How can a small protein grip a surface where nonpolar side chains lie among charged groups and exposed backbone? Covering the greasy parts releases water, but each polar group buried along with them needs a new partner. This is the problem posed by our target, a calcineurin-like phosphoesterase domain-containing protein from Bacteroidota.

The target sequence, possibly a single domain: MQQNYFTLPKGQKAYFASDFHLGAPSMELSMMREKRIVRWLDEIAKDAGVLFLVGDLFDFWFEYRHVVPKGYVRFLGKLAELSDRGVQIVVFIGNHDLWIKDYLKEQVSAIIYATAQDVQINGKYFHIAHGDGLDPADKKFRLIKKVFTNPFCQWLFSWLHPDVGVALANAWSGRSRKEKEGQNDDAHLIRYSEGLQALSPHDFYMYGDCHIDRLQDLEGAIYCNLGDWITRSTYARFDGENLELLTFEG

The starting minibinder, 63 residues long: QEEKLKKMSREERRKLYEEAKEKLKKLIKENGDDPDRTNFYIQYRDGKFYVYYRGKYYVLLEV

Predicted complex (target, then binder):
């Protein structure tokens, strides 16, 4: 696995976070969360070698040929600053920002992954995924994802006036978020990870999607779900040997 | 079921897993999907690596 091998420079760490959902529930509340995320990025800039953003950074994201949704200037600018300093930015596409294309790759030199990845960091084996669509019994979600990622369907959507398209997408994203409230469960990810550990041992399993912050033993490995930044502002830090799940207080 | 895998070395299991992933990528591509945008679960039973894809189980690899 060539592109999936990372060696942390001496004294530097790998950081993981997910589920910022920037843009939700309102731009005003999102701005407050964006500023808190930037303060966190400023703090980790002191020793970050690589930053893994594990899906659902935006509550909705769509790229037209020449246009992206306005906003998020502080977050995007901070990512660009980190990239310019030599921090490797890695972004996983989530279920709310399925339509990420080239913008982050072009503007912040991000590596973009749409699927689960097996990576090595300092010789430790990580399985990293946002977590959406990993339930083999969920045929409805897989069909919806296939439609949303279809180039022709995306082309049809791009013919809508952007204000109309974004309004429809925000309504969908808001409904999807409300359906998950109070129903947070990561049992399917734990079961999937147990199956994979038996098949091919990893050292760490990293997920988002479920908005549950969890760090626990898993058959000789560590299972980590990153939680979100809507409620508890949790992130993971890997020092080359050990993984910690932390809450940002600032 | 898992006992046959547990008797293999870690390196041996990882090589089989990597081979199964490559065969899964070929299966996805042959069916007109993008292997870089499709996640499916690889399972193991009775010496065979399986995937459930488009309503069918496919054997990716036998041990």
């Amino acid at each position: 696995m060539q592109q999936n091998y990372f060696t942390l420079p001496k004294g530097q760490k790998a950081y993981f976070a997910s589920d910022f959902h920037l843009g939700a529930p309102s731009m005003e509340l999102s701005m407050m969360r964006e500023k808190r995320i930037v303060r966190w990025l400023d703090e980790i800039a002191k020793d970050a070698g690589v930053l893994f953003l594990v899906g659902d950074l935006f509550d909705f994201w769509f790229e037209y040929r020449h246009v992206v949704p306005k906003g998020y200037v502080r977050f995007l600018g901070k990512l660009a600053e980190l990239s310019d300093r030599g921090v490797q930015i890695v972004v996983f596409i989530g279920n709310h920002d399925l339509w990420i294309k080239d913008y982050l790759k072009e503007q912040v030199s991000a590596i973009i992954y749409a699927t689960a990845q097996d990576v090595q960091i300092n010789g430790k084996y990580f399985h990293i995924a946002h977590g959406d669509g990993l339930d083999p019994a969920d045929k409805k979600f897989r069909l919806i994802k296939k439609v949303f990622t279809n180039p022709f369907c995306q082309w049809l959507f791009s013919w809508l006036h952007p204000d109309v398209g974004v309004a429809l997408a925000n309504a969908w994203s808001g409904r999807s978020r409300k359906e998950k409230e109070g129903q947070n469960d990561d049992a399917h990810l734990i079961r999937y990870s147990e199956g994979l550990q038996a098949l091919s041992p990893h050292d760490f399993y990293m997920y988002g999607d479920c908005h549950i912050d969890r760090l626990q033993d898993l058959e000789g490995a560590i299972y980590c779900n990153l939680g979100d930044w809507i409620t508890r502002s949790t992130y993971a830090r890997f020092d080359g040997e050990n993984l910690e799940l932390l809450t940002f207080e600032g | 079921q898992e006992e046959k895998l547990k008797k293999m070395s870690r390196e041996e299991r990882r090589k089989l897993y990597e081979e199964a992933k490559e065969k899964l990528k070929k299966l996805i591509k042959e069916n007109g999907d993008d292997p870089d945008r499709t996640n499916f679960y690889i399972q193991y039973r009775d010496g065979k690596f399986y995937v459930y894809y488009r309503g069918k189980y496919y054997v990716l690899l036998e041990v």

All structures and changes in binding described here come from computation, with nothing measured at the bench. Each variant mutates the incumbent, the best binder so far.

## Variant 1: Asp36 to Ala, Tyr41 to Ser

Both positions lie in a binder loop. Asp36 grazes target Ala114 and Thr115, while Tyr41 rests against target Leu134, Pro136 and Tyr192. Predicted binding is essentially unchanged, and the starting design stays. Ser41 keeps only a faint contact with target Tyr192, so the ring, as positioned here, seems to contribute little.

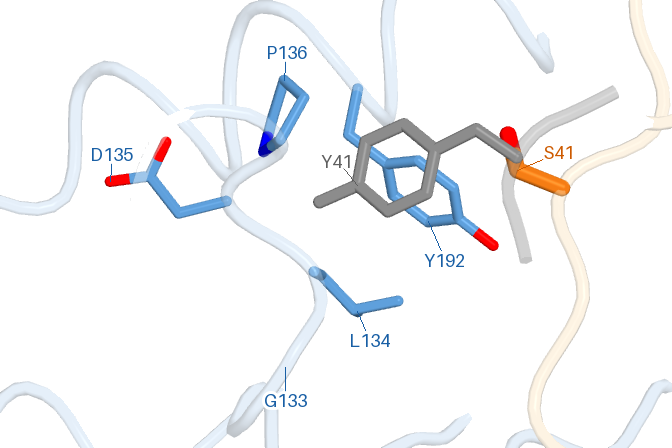
Tyr41 to Ser, with the old side chain gray, the new one orange, and target residues including Leu134, Pro136 and Tyr192 blue. The close-ups each come from a single predicted structure, whose polar contacts are dashed; the text goes by what most predictions agree on, which may be fewer bonds.

## Variant 2: Glu2 to Arg, Lys21 to Pro

Glu2, in the first helix, touches target Ala198; Lys21, in the second, forms a salt bridge with target Asp118. The modelled interaction gets much weaker, and the binder cannot be placed reliably. Proline removes the charge and may distort the helix, though either mutation could be responsible.

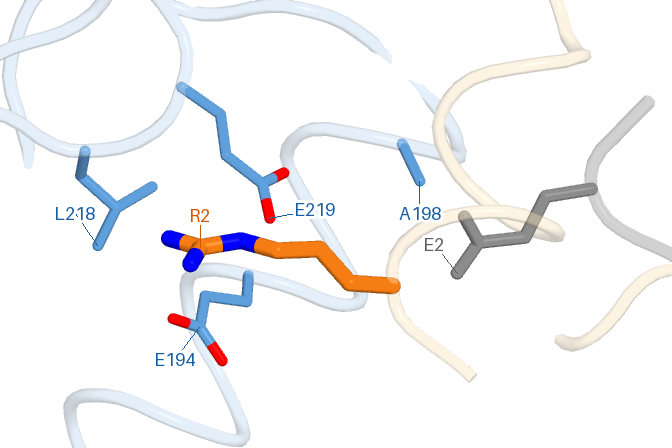
Glu2 to Arg, overlaid on the incumbent's pose near target Glu194 and Ala198.

## Variant 3: Arg14 to Glu, Asn39 to Tyr

Arg14, in the second helix, leans on target Tyr125 and hydrogen-bonds to the backbone of target Pro201. Loop residue Asn39 bonds to the target's Ala116 backbone and touches its Leu134. This variant comes out behind in the prediction, without a trustworthy arrangement. Charge reversal or added bulk could be disrupting those bonds.

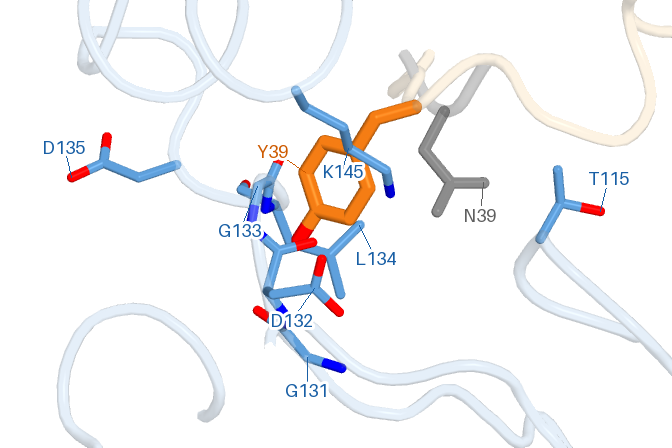
Asn39 to Tyr, overlaid on the incumbent's pose near target Thr115, Asp132 and Leu134.

## Variant 4: Leu5 to Ala, Phe49 to Leu

Leu5 in the first helix and Phe49 in the second strand both meet target Leu199. The prediction is about level, so neither mutation is kept. Ala5 only brushes target Ala198, but Leu49 still reaches target Leu199 and binder Arg13 joins it, perhaps compensating.

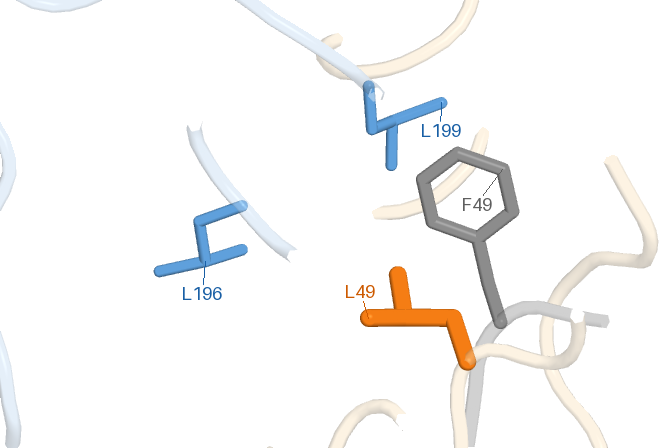
Phe49 to Leu beside target Leu196 and Leu199, with the old binder overlaid on the new pose.

## Variant 5: Arg13 to His

From the second helix, Arg13 hydrogen-bonds to the target's Ala198 backbone and lies against its Pro201. Predicted binding is weaker, and the binder's placement becomes uncertain. Histidine probably lacks the reach to make the same bond.

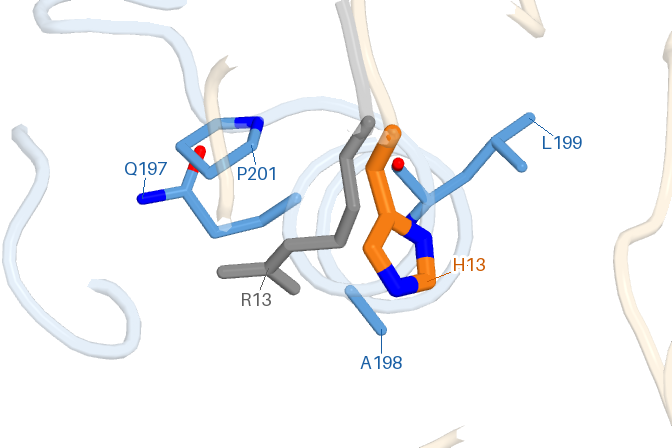
Arg13 to His, overlaid on the incumbent's pose near target Ala198 and Pro201.

## Variant 6: Phe40 to Leu

Loop residue Phe40 makes no consistent contact with the target. The modelled interaction gets much stronger, and this variant becomes the incumbent. Leu40 makes no lasting contact either, but its neighbour Tyr41 gains target Ala116 and Ala129, while binder Arg13 replaces Leu5 against target Leu199. The effect appears indirect: a smaller side chain may let the loop seat Tyr41 better.

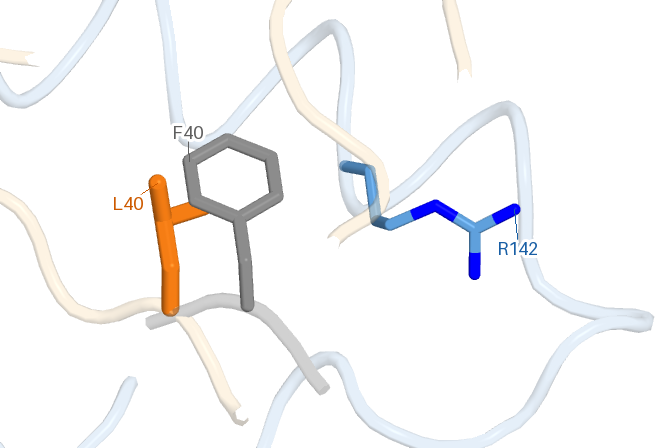
Phe40 to Leu, shown with target Arg142.

## Variant 7: Tyr44 to Ser, Gly55 to Asn

Tyr44, in the first strand, skims target Gly195; Gly55, in a loop, has no regular target partner. The pair comes out ahead in the prediction and is carried forward with Leu40. Ser44 sits against target Gly195 and Leu199, while Asn55 stays off the interface. A small residue may let the strand approach the target helix, although neither mutation is tested alone.

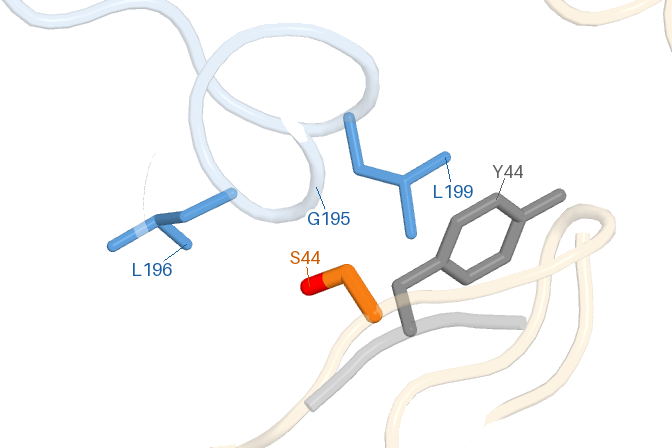
Tyr44 to Ser beside target Gly195, Leu196 and Leu199.

## Variant 8: Tyr41 to Ser, Ile42 to Pro

Tyr41 now nestles among target Ala116, Ala129, Gly131, Leu134 and Tyr192, hydrogen-bonding to the backbone of target Gly131 and Asp132. Its neighbour Ile42 just reaches target Tyr192. Predicted binding is far weaker. Ser41 contacts only target Tyr192, with a hydrogen bond, and Pro42 meets target Leu196 and Leu199. These contacts apparently cannot replace the ring, and proline may also constrain the loop.

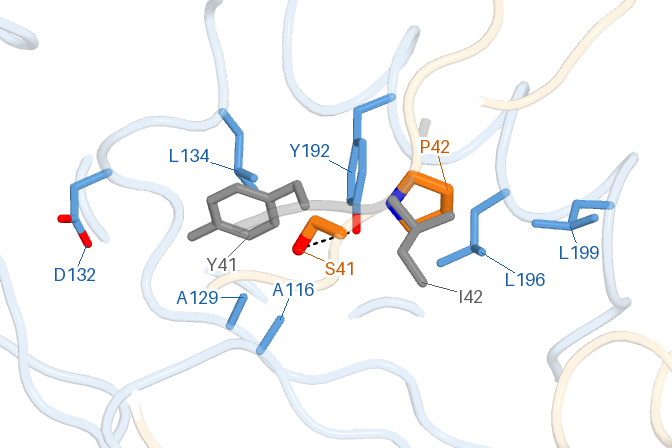
Tyr41 to Ser and Ile42 to Pro among target Ala116, Leu134, Tyr192 and Leu199.

## Variant 9: Phe49 to Leu

Phe49 still rests on target Leu199. With leucine substituted on its own, the modelled interaction gets weaker. Leu49 keeps that contact, but binder Asn39 shifts its backbone bond from target Ala116 to Asp132, and binder Tyr41 loses target Ala116. The larger ring may help position this interface, a role not evident in variant 4's different background.

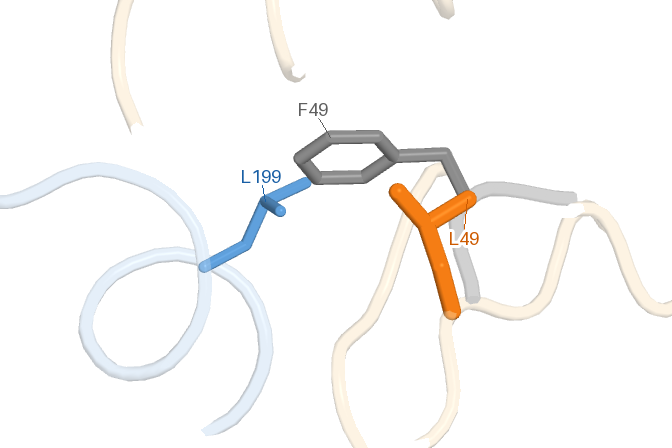
Phe49 to Leu against target Leu199.

## Variant 10: Tyr41 to Ser

Here only Tyr41 changes, giving up the ring that reaches the target's Gly131 and Asp132 backbone. The variant falls far behind in the prediction. Ser41 touches just target Tyr192, presumably being too short to fill the space or reach that backbone. Compare variant 1, where the same mutation is tolerated alongside Asp36 to Ala: a residue's value seems to depend on how it is seated.

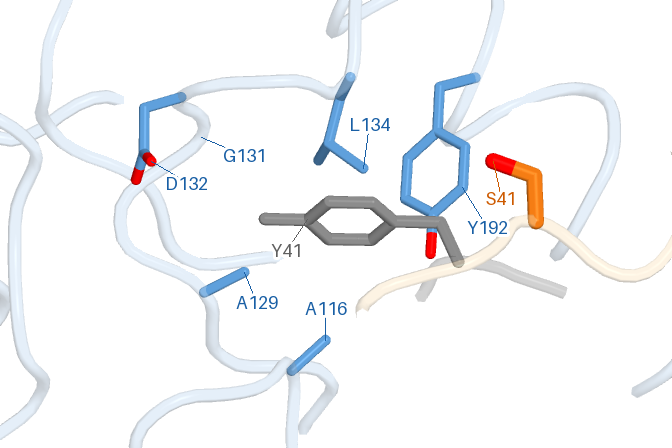
Tyr41 to Ser among target Ala116, Ala129, Gly131, Asp132, Leu134 and Tyr192.

## Variant 11: Tyr17 to Ser

Tyr17, in the second helix, hydrogen-bonds to target Asp118 and lies against target Leu196, Ser200 and His202. Predicted binding weakens sharply. Ser17 touches only target Leu199, and binder Tyr41 loses target Ala116 and Ala129. Keeping a hydroxyl seems insufficient without the ring that positions it and supplies nonpolar surface.

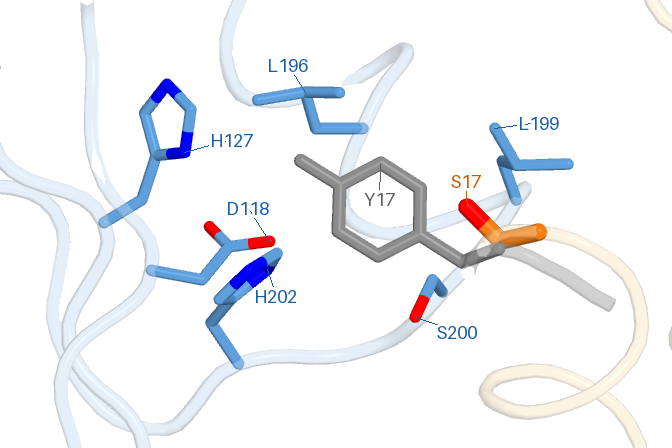
Tyr17 to Ser near target Asp118, Leu196, Leu199 and His202.

## Variant 12: Asn39 to His

Asn39 now sits against target Ala114 and Thr115 while bonding to the target's Ala116 backbone. The modelled interaction gets far weaker. His39 bonds to target Lys145 instead, and binder Tyr41 loses its bond to target Asp132. The bulkier side chain probably unsettles the loop's fit.

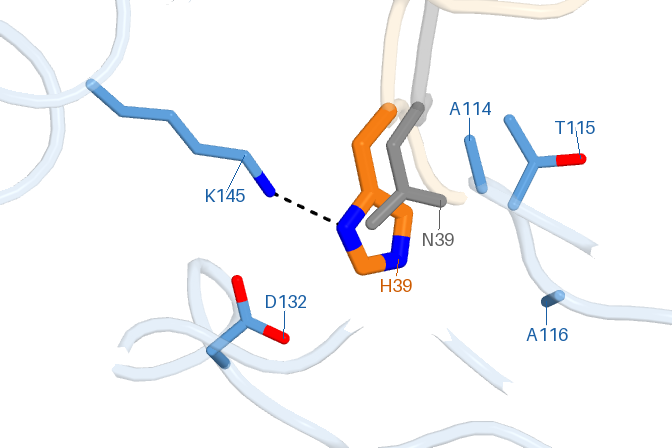
Asn39 to His near target Thr115, Ala116 and Lys145.

## Variant 13: Arg10 to Pro, Tyr58 to Arg

Arg10, in the second helix, touches target Pro201 and forms a salt bridge with target Asp203. Tyr58, in the third strand, has no persistent target contact. Together the mutations come out far behind in the prediction. Pro10 merely grazes target Pro201, and binder Tyr41 loses target Gly131. Either mutation might disturb the binder's fold; the contacts do not settle the cause.

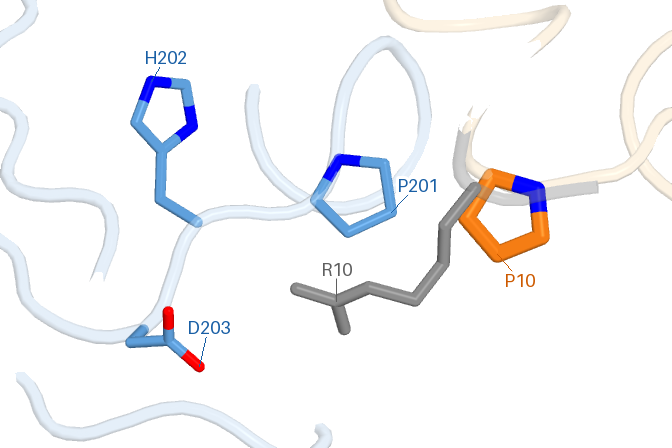
Arg10 to Pro beside target Pro201, His202 and Asp203.

## Variant 14: Arg13 to Tyr

Arg13 bonds to the target's Ala198 backbone and now touches both its Leu199 and Pro201. Predicted binding is much weaker, with no dependable docking geometry. As with histidine, a rigid ring seems a poor substitute for a long, flexible hydrogen-bond donor.

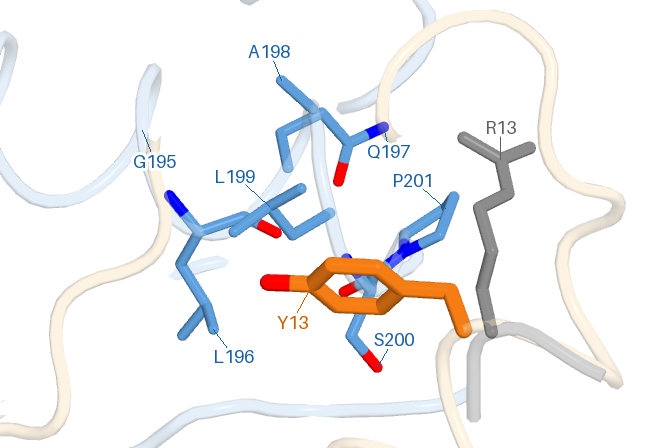
Arg13 to Tyr, overlaid on the incumbent's pose near target Ala198, Leu199 and Pro201.

## Variant 15: Phe49 to Glu

Phe49 gives target Leu199 a nonpolar partner. With glutamate, the modelled interaction weakens greatly. Glu49 still touches that leucine, but binder Arg13 no longer does, and binder Tyr41 loses target Gly131. Holding a carboxylate against hydrocarbon probably costs hydration without offering a bond in return.

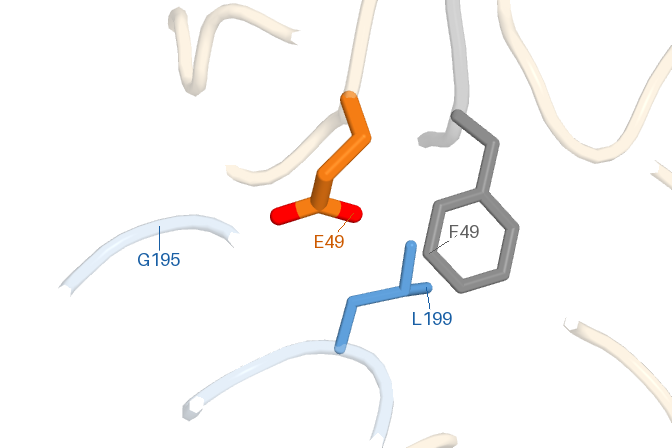
Phe49 to Glu beside target Gly195 and Leu199.

## Variant 16: Arg10 to Leu, Ile42 to Leu

Arg10 contacts target Pro201 and Asp203, while Ile42 brushes target Tyr192. Predicted binding holds about steady, and the incumbent stays. Leu42 behaves like isoleucine, and Leu10 keeps target Pro201 without the salt bridge. That bridge thus looks dispensable, although new bonds from binder Arg37 and Ser44 to the backbone of target Leu98 and Leu196, respectively, may offset its loss.

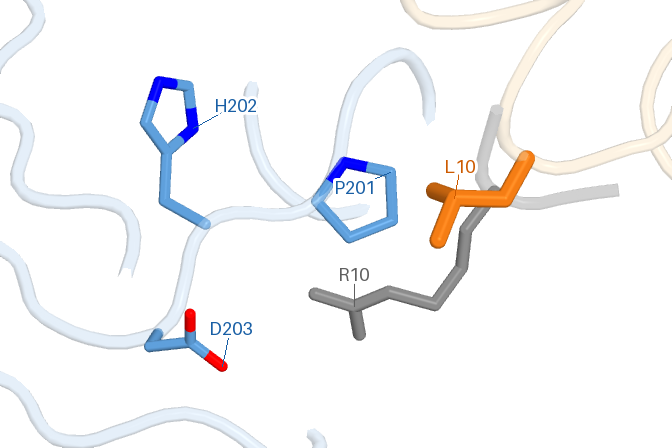
Arg10 to Leu beside target Pro201, His202 and Asp203.

## What this target wants

The best design overall is variant 7, carrying Phe40 to Leu, Tyr44 to Ser and Gly55 to Asn. Its interface is confidently modelled, and its predicted binding is far stronger than the starting design's.

Its sequence: QEEKLKKMSREERRKLYEEAKEKLKKLIKENGDDPDRTNLYIQSRDGKFYVYYRNKYYVLLEV

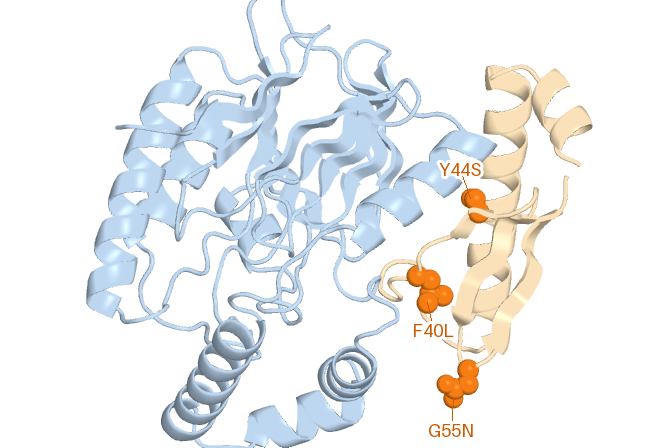
The whole final complex, with the target pale blue, the binder pale orange, and side chains that differ from the start as orange spheres.

The predictions favor two tyrosine anchors on the binder, each combining ring contacts with hydrogen bonding: Tyr17 beside target Asp118, and Tyr41 reaching the target's Gly131 and Asp132 backbone. They also favor a long donor, Arg13, and a compact amide, Asn39, facing target backbone, with the large nonpolar Phe49 against target Leu199. Leucine is preferred to phenylalanine at binder position 40, apparently for its effect on the loop, and Ser44 and Asn55 are favored as a pair.

The predictions argue against shrinking either seated tyrosine to serine, putting rings at binder positions 13 or 39, or placing an acid at 49. Prolines in the second helix or at position 42 also look risky, though each is seen only alongside another mutation.